Side-chain substitutions in a minibinder against a Streptomyces protein

The target is a CATRA-Associated Small Protein domain-containing protein from an unclassified Streptomyces.

Target sequence: MDMLDAVRHWRLTPSGWARVQEALQELEAALQAEDERRVHRATALVGLCGPTRVGSSLSPGLDEPEAPPPSTLEIINRIVRRIAPDEETVPADDGR

Starting minibinder sequence: NLKKILRKLFKFIDRVARVIEEKIEQLKENGGHVDRDDVREIIRKIKEFIRENAGDDTDDIKEEIMEVAKDFLKEIIEELLQ

Modelled complex:
């Protein structure tokens, strides 16, 4: 949750966003399959793709970092909805 | 429980990423020259960090995190060795 909100504010090169998008797609698939090990691996991939890490490494600064592409934001929104407490809360309120 | 696990995992991975970032900066300060002994030392320190900082609920996944970290480090080092 907190990291996914931070990702919205990241500035990465296009290749960096490609890595983030692949990691987010795997995270979503792992959550759908309820495969905990895949969830953990995909989460590590997202966390390691941060602004000053693999995707922005040793290139001579040719590509300018940019905000998240719309497709990446859509994936983030779907994941946030899947893990949000409100969507998983069955209305167990006795006040129905 | 998955939400709680994911929050702890994100926090732990952020710490791992900072260790990797620190080591990358050290390599750049050395004039960008990286030899195989530097690579092995970085990997060893990341392994020690992960082992020392994995808690009870992250102990089961430390091998997965180490594999991901090694994959990212390998890509970075291959770019350095070009």
């Amino acid at each position: 949750m907190d990291m996914l909100d931070a990702v919205r504010h990241w500035r990465l090169t296009p290749s960096g966003w490609a890595r983030v998008q692949e990691a987010l797609q795997e995270l979503e698939a792992a959550l759908q399959a309820e495969d905990e090990r895949r969830v953990h691996r995909a989460t590590a991939l997202v966390g390691l793709c941060g602004p000053t890490r693999v995707g922005s490494s040793l290139s001579p600064g040719l590509d300018e970092p940019e905000a998240p592409p719309p497709s990446t934001l859509e994936i983030i929104n779907r994941i946030v909805r899947r893990i949000a407490p409100d969507e998983e809360t069955v209305p167990a309120d006795d006040g129905r | 429980n998955l939400k709680k696990i994911l929050r702890k995992l994100f926090k732990f991975i952020d710490r791992v990423a900072r260790v990797i970032e620190e080591k990358i900066e050290q390599l750049k300060e050395n004039g960008g020259h990286v030899d195989r002994d530097d690579v092995r030392e970085i990997i060893r320190k990341i392994k020690e960090f992960i082992r020392e900082n994995a808690g009870d609920d992250t102990d089961d996944i430390k091998e997965e995190i180490m594999e991901v970290a090694k994959d990212f480090l390998k890509e970075i080092i291959e770019e350095l060795l070009q």

Nothing here has been measured: the structures and all effects on binding are computed predictions.

The first variant of the binder is Phe10Leu + Ile13Phe + Ile76Ala. Phe10 lies against target Met3, Leu4 and Thr43, Ile13 against target Thr43, Ala44, Gly47 and Leu48, and Ile76 against target Val54. The set is predicted to be tolerated without gain, so the starting design remains the reference, the best so far, on which each new variant is built. The binder shifts: Leu10 forms a backbone hydrogen bond with target Met3, Phe13 meets target Met3, Thr43 and Ala44, and Ala76 only grazes target Val54. Gains and losses may cancel.

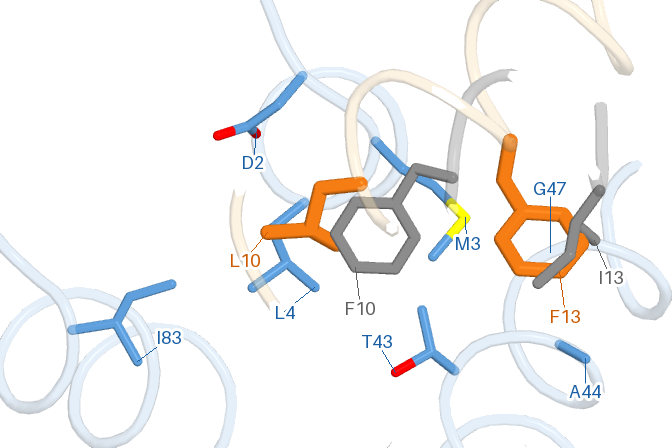
Phe10Leu and Ile13Phe near target Met3, Leu4, Thr43 and Ala44, with old side chains gray, new ones orange and target residues blue. Each close-up shows one of several predicted models, with close polar atoms joined by dashes; only those that persist from model to model count as bonds in the text.

Ile13His + Leu80Asp changes the same isoleucine and a third-helix leucine that has no lasting target contact. The modelled interaction gets weaker, and the binder cannot be placed reliably. Polar histidine may suit the largely nonpolar patch around target Ala44 and Leu48 poorly, although Asp80 could also be responsible.

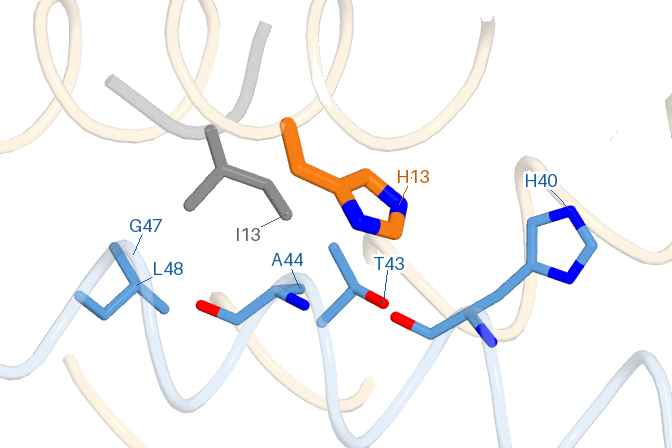
Ile13His beside target Thr43, Ala44, Gly47 and Leu48.

Leu2Ile + Arg7Ser alters the start of the first helix, where Leu2 touches target Leu31 and Arg7 has no regular partner. The pair is predicted to stabilize the complex and becomes the reference. Ile2 now meets target Ile83, which binder Leu6 releases. Binder Phe10 trades target Thr43 for Trp10 and Gly47, and binder Glu21 reaches target Thr52. The helix seems to settle differently, but neither substitution can be credited alone.

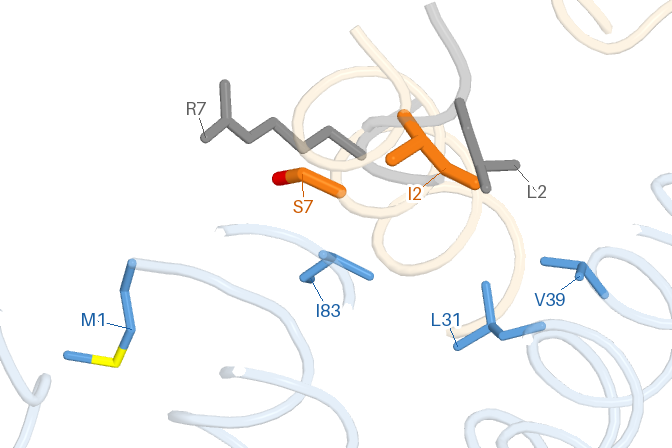
Leu2Ile and Arg7Ser with target Leu31, Val39 and Ile83.

In Leu6Met + Phe10Tyr, the original leucine rests on target Thr43 and the phenylalanine on target Met3, Trp10 and Gly47. The predicted effect is neutral, and the reference stands. Met6 adds target Val39 and Ile83, and Tyr10 adds target Ala6, so wider contact need not improve a design.

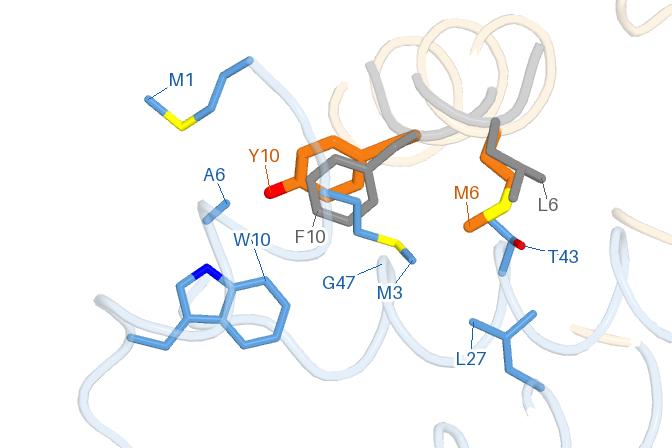
Leu6Met and Phe10Tyr among target Met3, Ala6, Trp10, Thr43 and Gly47.

Glu21Tyr + Val68Phe replaces a glutamate next to target Thr52 and a third-helix valine seated on target Arg41, Ala44 and Leu45. The modelled interaction gets much weaker, with no dependable arrangement of the chains. A phenyl ring may overfill the valine's site, though the tyrosine's share is unknown.

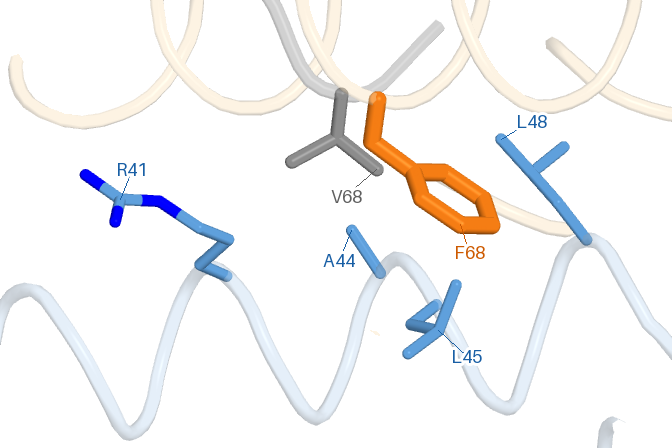
Val68Phe facing target Arg41, Ala44, Leu45 and Leu48.

Asp14Ile + Ala17Trp + Val68Ile changes that valine along with two first-helix residues: Asp14, which brushes target Pro51, and Ala17, which touches target Leu48 and Thr52. This combination is predicted to be severely damaging. No trustworthy complex emerges. Crowding by tryptophan in place of a methyl group is plausible, but either isoleucine may contribute.

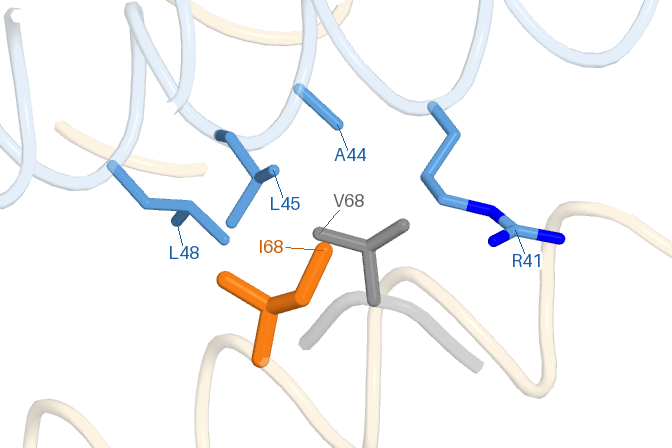
Val68Ile with target Arg41, Ala44, Leu45 and Leu48.

Ala69Leu enlarges a third-helix residue that just reaches target Leu48. The predicted effect is negative. Leu69 makes fuller contact with that leucine, but binder Phe10 loses target Trp10, which suggests that the added bulk disturbs the fit elsewhere.

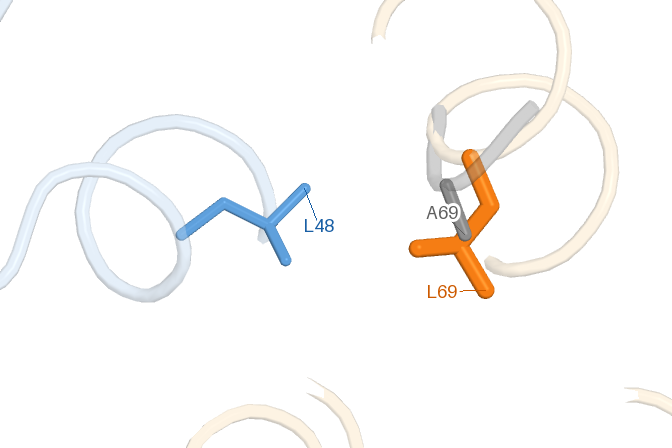
Ala69Leu next to target Leu48.

Asp14Arg reverses the charge of the residue that skims target Pro51. It is predicted to be advantageous and is carried forward. Arg14 lies along target Trp10, Gly47 and Gly50 and hydrogen-bonds to the backbone of target Gly47 and Pro51. Carbonyl groups are often left unpaired where a helix ends, as the target's does here, and arginine probably supplies the reach and the donors that aspartate lacks.

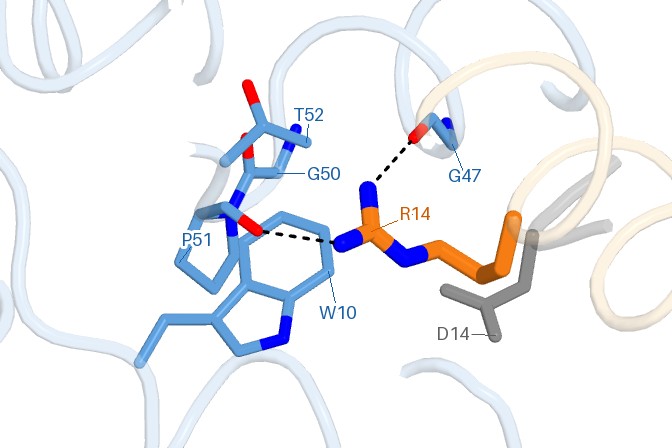
Asp14Arg with target Trp10, Gly47, Gly50 and Pro51.

Ile13Val + Val39Ala trims Ile13, now against target Ala44, Gly47 and Leu48, and a second-helix valine outside the interface. The modelled interaction hardly changes, and the variant is not kept. Val13 retains the isoleucine's partners, while Ala39 acquires none.

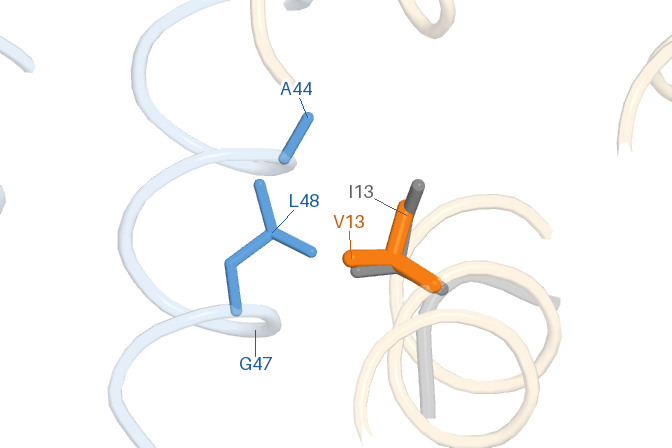
Ile13Val against target Ala44, Gly47 and Leu48.

Ile13Val is next made alone, on the same patch. It is predicted to be harmless but no improvement, leaving the reference unchanged. The local contacts persist and binder Phe10 adds target Val46, so the extra carbon of isoleucine appears dispensable.

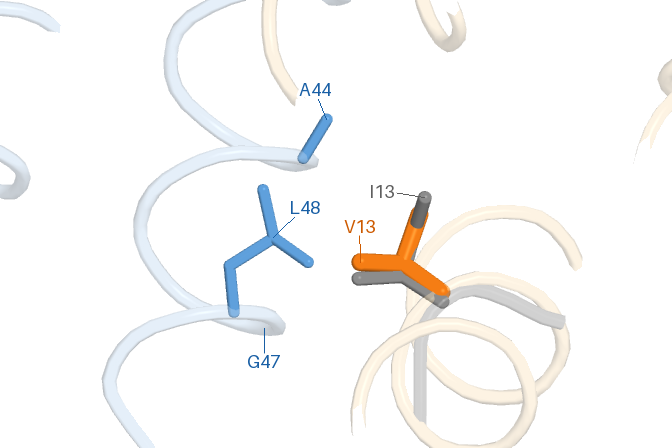
Ile13Val as a single substitution, with target Ala44, Gly47 and Leu48.

In Lys3Ile + Ala17Met + Ile61Tyr, the lysine lightly touches target Ile83 and Ala84, the alanine sits on target Leu48, and the isoleucine, in a loop, meets target His40. Together the substitutions are predicted to destabilize the complex. Tyr61 hydrogen-bonds to target Glu36 and His40, Met17 adds target Thr52, and Ile3 stays marginal. However, binder Glu79 loses its salt bridge to target Arg19, and binder Glu64 no longer lies against target Arg41. The larger side chains may gain their contacts at the expense of existing ones.

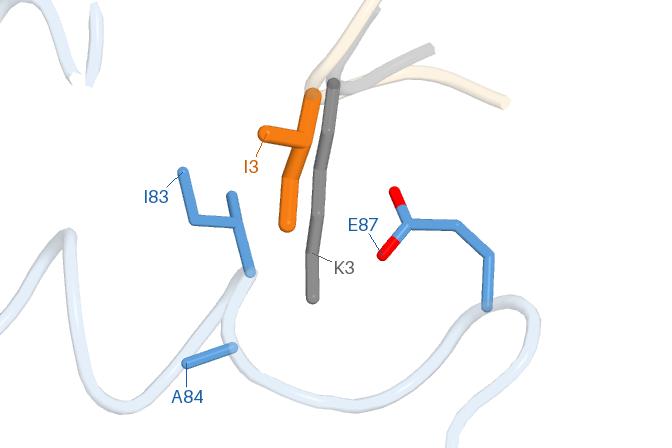
Lys3Ile near target Ile83, Ala84 and Glu87.

Glu64Tyr + Phe72Leu concerns the third helix, where Glu64 forms salt bridges with target Arg37 and Arg41, and Phe72 covers target Leu48 and Cys49. The predicted effect is strongly negative, and the binder's position becomes uncertain. Loss of charge pairing and loss of the aromatic cover are both reasonable explanations.

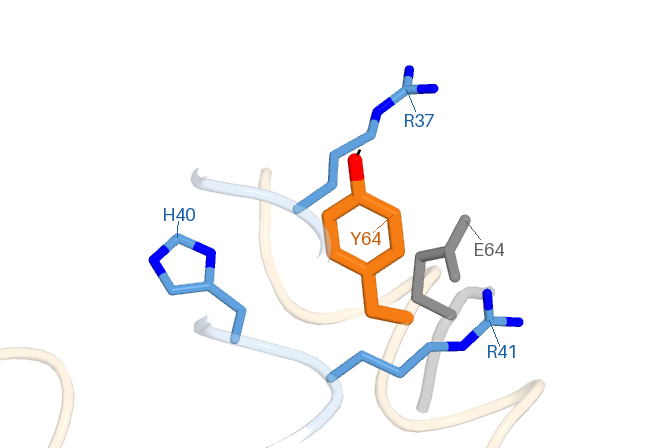
Glu64Tyr beside target Arg37, His40 and Arg41.

Leu6Ser + Ile13Lys + Phe72Met replaces Leu6, which touches target Val39 and Thr43, together with Ile13 and Phe72, which share target Leu48. The variant is predicted to be very harmful and yields no reliable binding geometry. Lysine would probably bury a charge against a nonpolar surface, while serine gives up hydrophobic contact, but the effects cannot be separated.

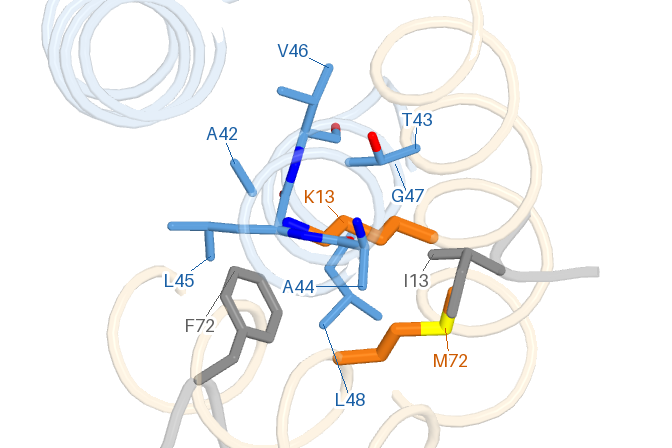
Ile13Lys and Phe72Met, laid onto the earlier design's pose, with target Ala44, Leu45, Gly47 and Leu48.

Asn1Ser + Glu64Asp changes the binder's unengaged first residue and shortens the acid paired with target Arg37 and Arg41. The modelled interaction gets stronger, making this the reference. Asp64 keeps those salt bridges, binder Glu67 gains one to target Arg41, and Ser1 stays free. The shorter acid may arrange the charged cluster more favorably, though a contribution from serine is not excluded.

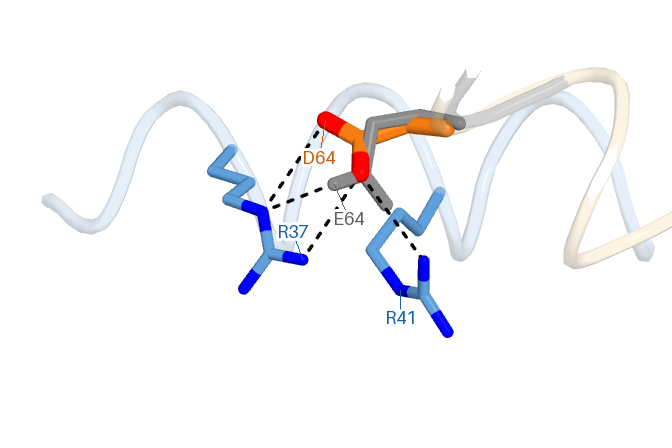
Glu64Asp with target Arg37 and Arg41.

Glu21Leu + Glu79Val removes two acids, the former touching target Thr52 and Val54 and the latter paired with target Arg19. The substitutions are predicted to be damaging. Leu21 keeps only target Thr52, and Val79 has no steady partner. The lost salt bridge and reduced contact with the target's loop could each matter.

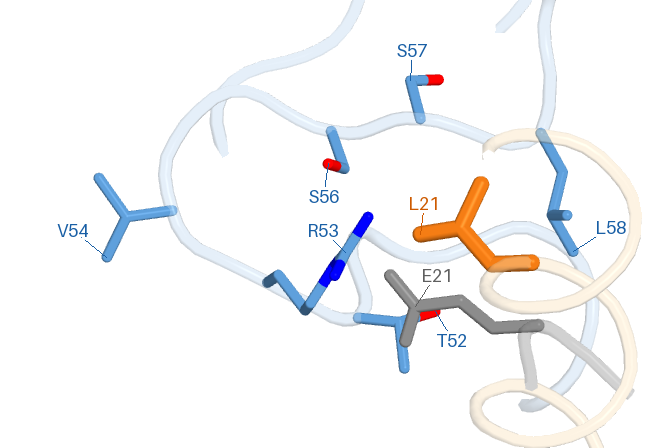
Glu21Leu along target Thr52, Arg53 and Val54.

Val68Pro + Phe72Tyr + Lys74Phe lies wholly in the third helix. Val68 contacts target Arg41, Ala44 and Leu45, Phe72 contacts target Leu48, and Lys74 is unengaged. The modelled interaction weakens. Pro68 and Tyr72 keep the same neighbors, and binder Asp64 gains a hydrogen bond to target His40, but binder Ala17 loses target Leu48 and binder Glu67 its bridge to target Arg41. Proline, lacking a backbone NH, may distort the helix.

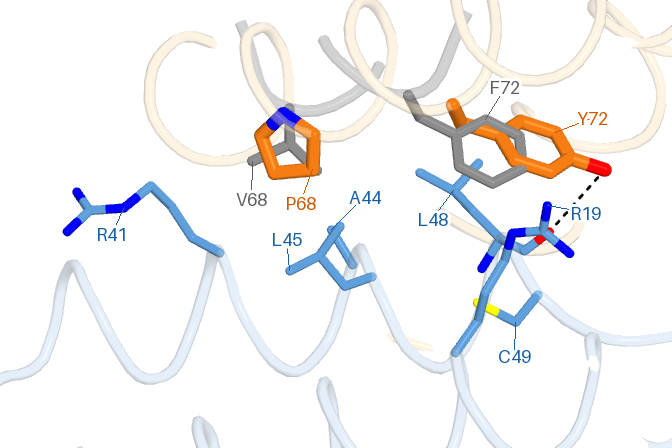
Val68Pro and Phe72Tyr opposite target Arg41, Ala44, Leu45 and Leu48.

Ile5Thr puts a smaller, polar residue at a first-helix position that only grazes target His40. It is predicted to be tolerated, with no advantage over the reference. Thr5 touches the histidine just as lightly, consistent with a peripheral role.

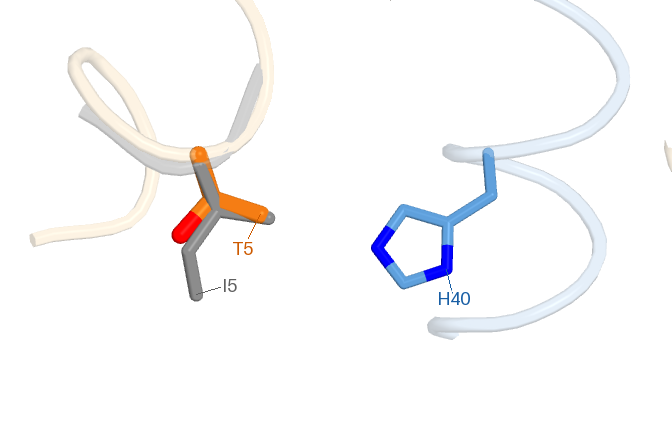
Ile5Thr near target His40.

Arg18Glu reverses a first-helix charge that has no persistent target partner. The modelled interaction is about as strong as before, and the substitution is not retained. Glu18 meets target Thr52 and Arg53 and hydrogen-bonds to the latter's backbone. These contacts do not explain the absence of a gain.

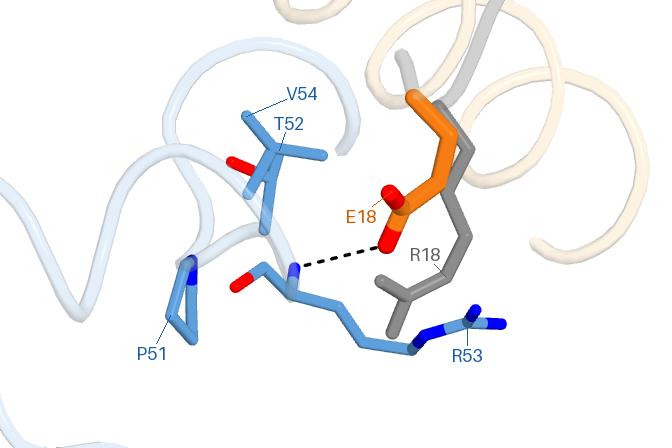
Arg18Glu beside target Pro51, Thr52, Arg53 and Val54.

Leu9Ile + Lys11Arg + Ile13Val makes conservative changes in the first helix. Leu9 touches target His40 and Thr43, Lys11 has no stable contact, and Ile13 rests on target Ala44, Gly47 and Leu48. The set is predicted to be helpful and is adopted. Ile9 adds target Ala44, Val13 holds the same patch, Arg11 remains free, and binder Ile2 regains target Ile83. Because Ile13Val alone is neutral in an earlier reference, the benefit probably involves the other substitutions, perhaps through a closer joint fit of Ile9 and Val13.

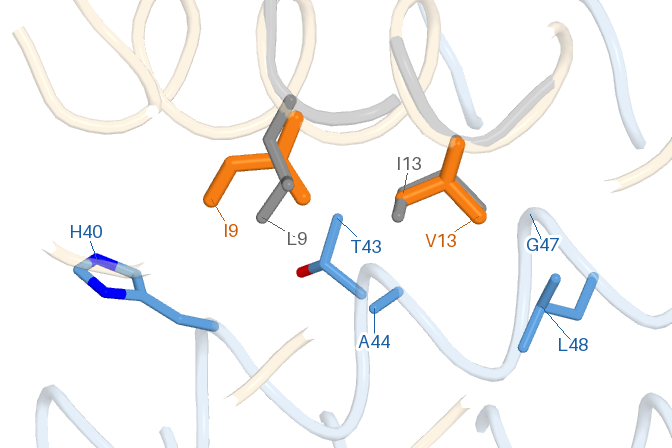
Leu9Ile and Ile13Val against target His40, Thr43, Ala44, Gly47 and Leu48.

This variant is the best overall, with a modelled interaction far stronger than that of the starting design and a confidently predicted interface. It carries Asn1Ser + Leu2Ile + Arg7Ser + Leu9Ile + Lys11Arg + Ile13Val + Asp14Arg + Glu64Asp.

Final minibinder sequence: SIKKILSKIFRFVRRVARVIEEKIEQLKENGGHVDRDDVREIIRKIKEFIRENAGDDTDDIKEDIMEVAKDFLKEIIEELLQ

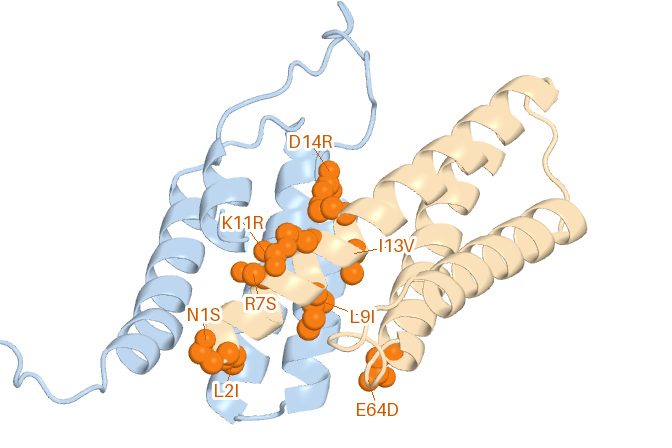
The whole final complex, with the target pale blue, the binder pale orange and side chains that differ from the start as orange spheres.

The predictions favor a binder whose first and third helices lay nonpolar side chains along the target helix from Val39 to Cys49. Binder Leu6, Ile9, Val13, Ala17 and Val68 provide the aliphatic surface, with rings at Phe10, near target Met3 and Trp10, and at Phe72, over target Leu48 and Cys49. Binder Ile2 and Ile61 extend the contact to target Ile83 and His40, respectively.

Around this core, the predictions favor matched polar groups. Arginine at binder position 14, bonding to the backbone of target Gly47 and Pro51, is the only substitution predicted to help on its own. An acid at position 64, aspartate in the best design, pairs with target Arg37 and Arg41, while binder Glu21 and Glu25 engage target Arg53, and binder Lys3 pairs with target Asp2.

The predictions disfavor leucine in place of binder Ala69. Less certainly, since the evidence comes from combined substitutions, they disfavor histidine or lysine at binder position 13, bulk at 17, larger residues or proline at 68, replacement of Phe72, and removal of the acids at 21, 64 and 79. Added contacts often bring no predicted benefit, and what this target appears to reward is a side chain whose size and chemistry fit without displacing its neighbors.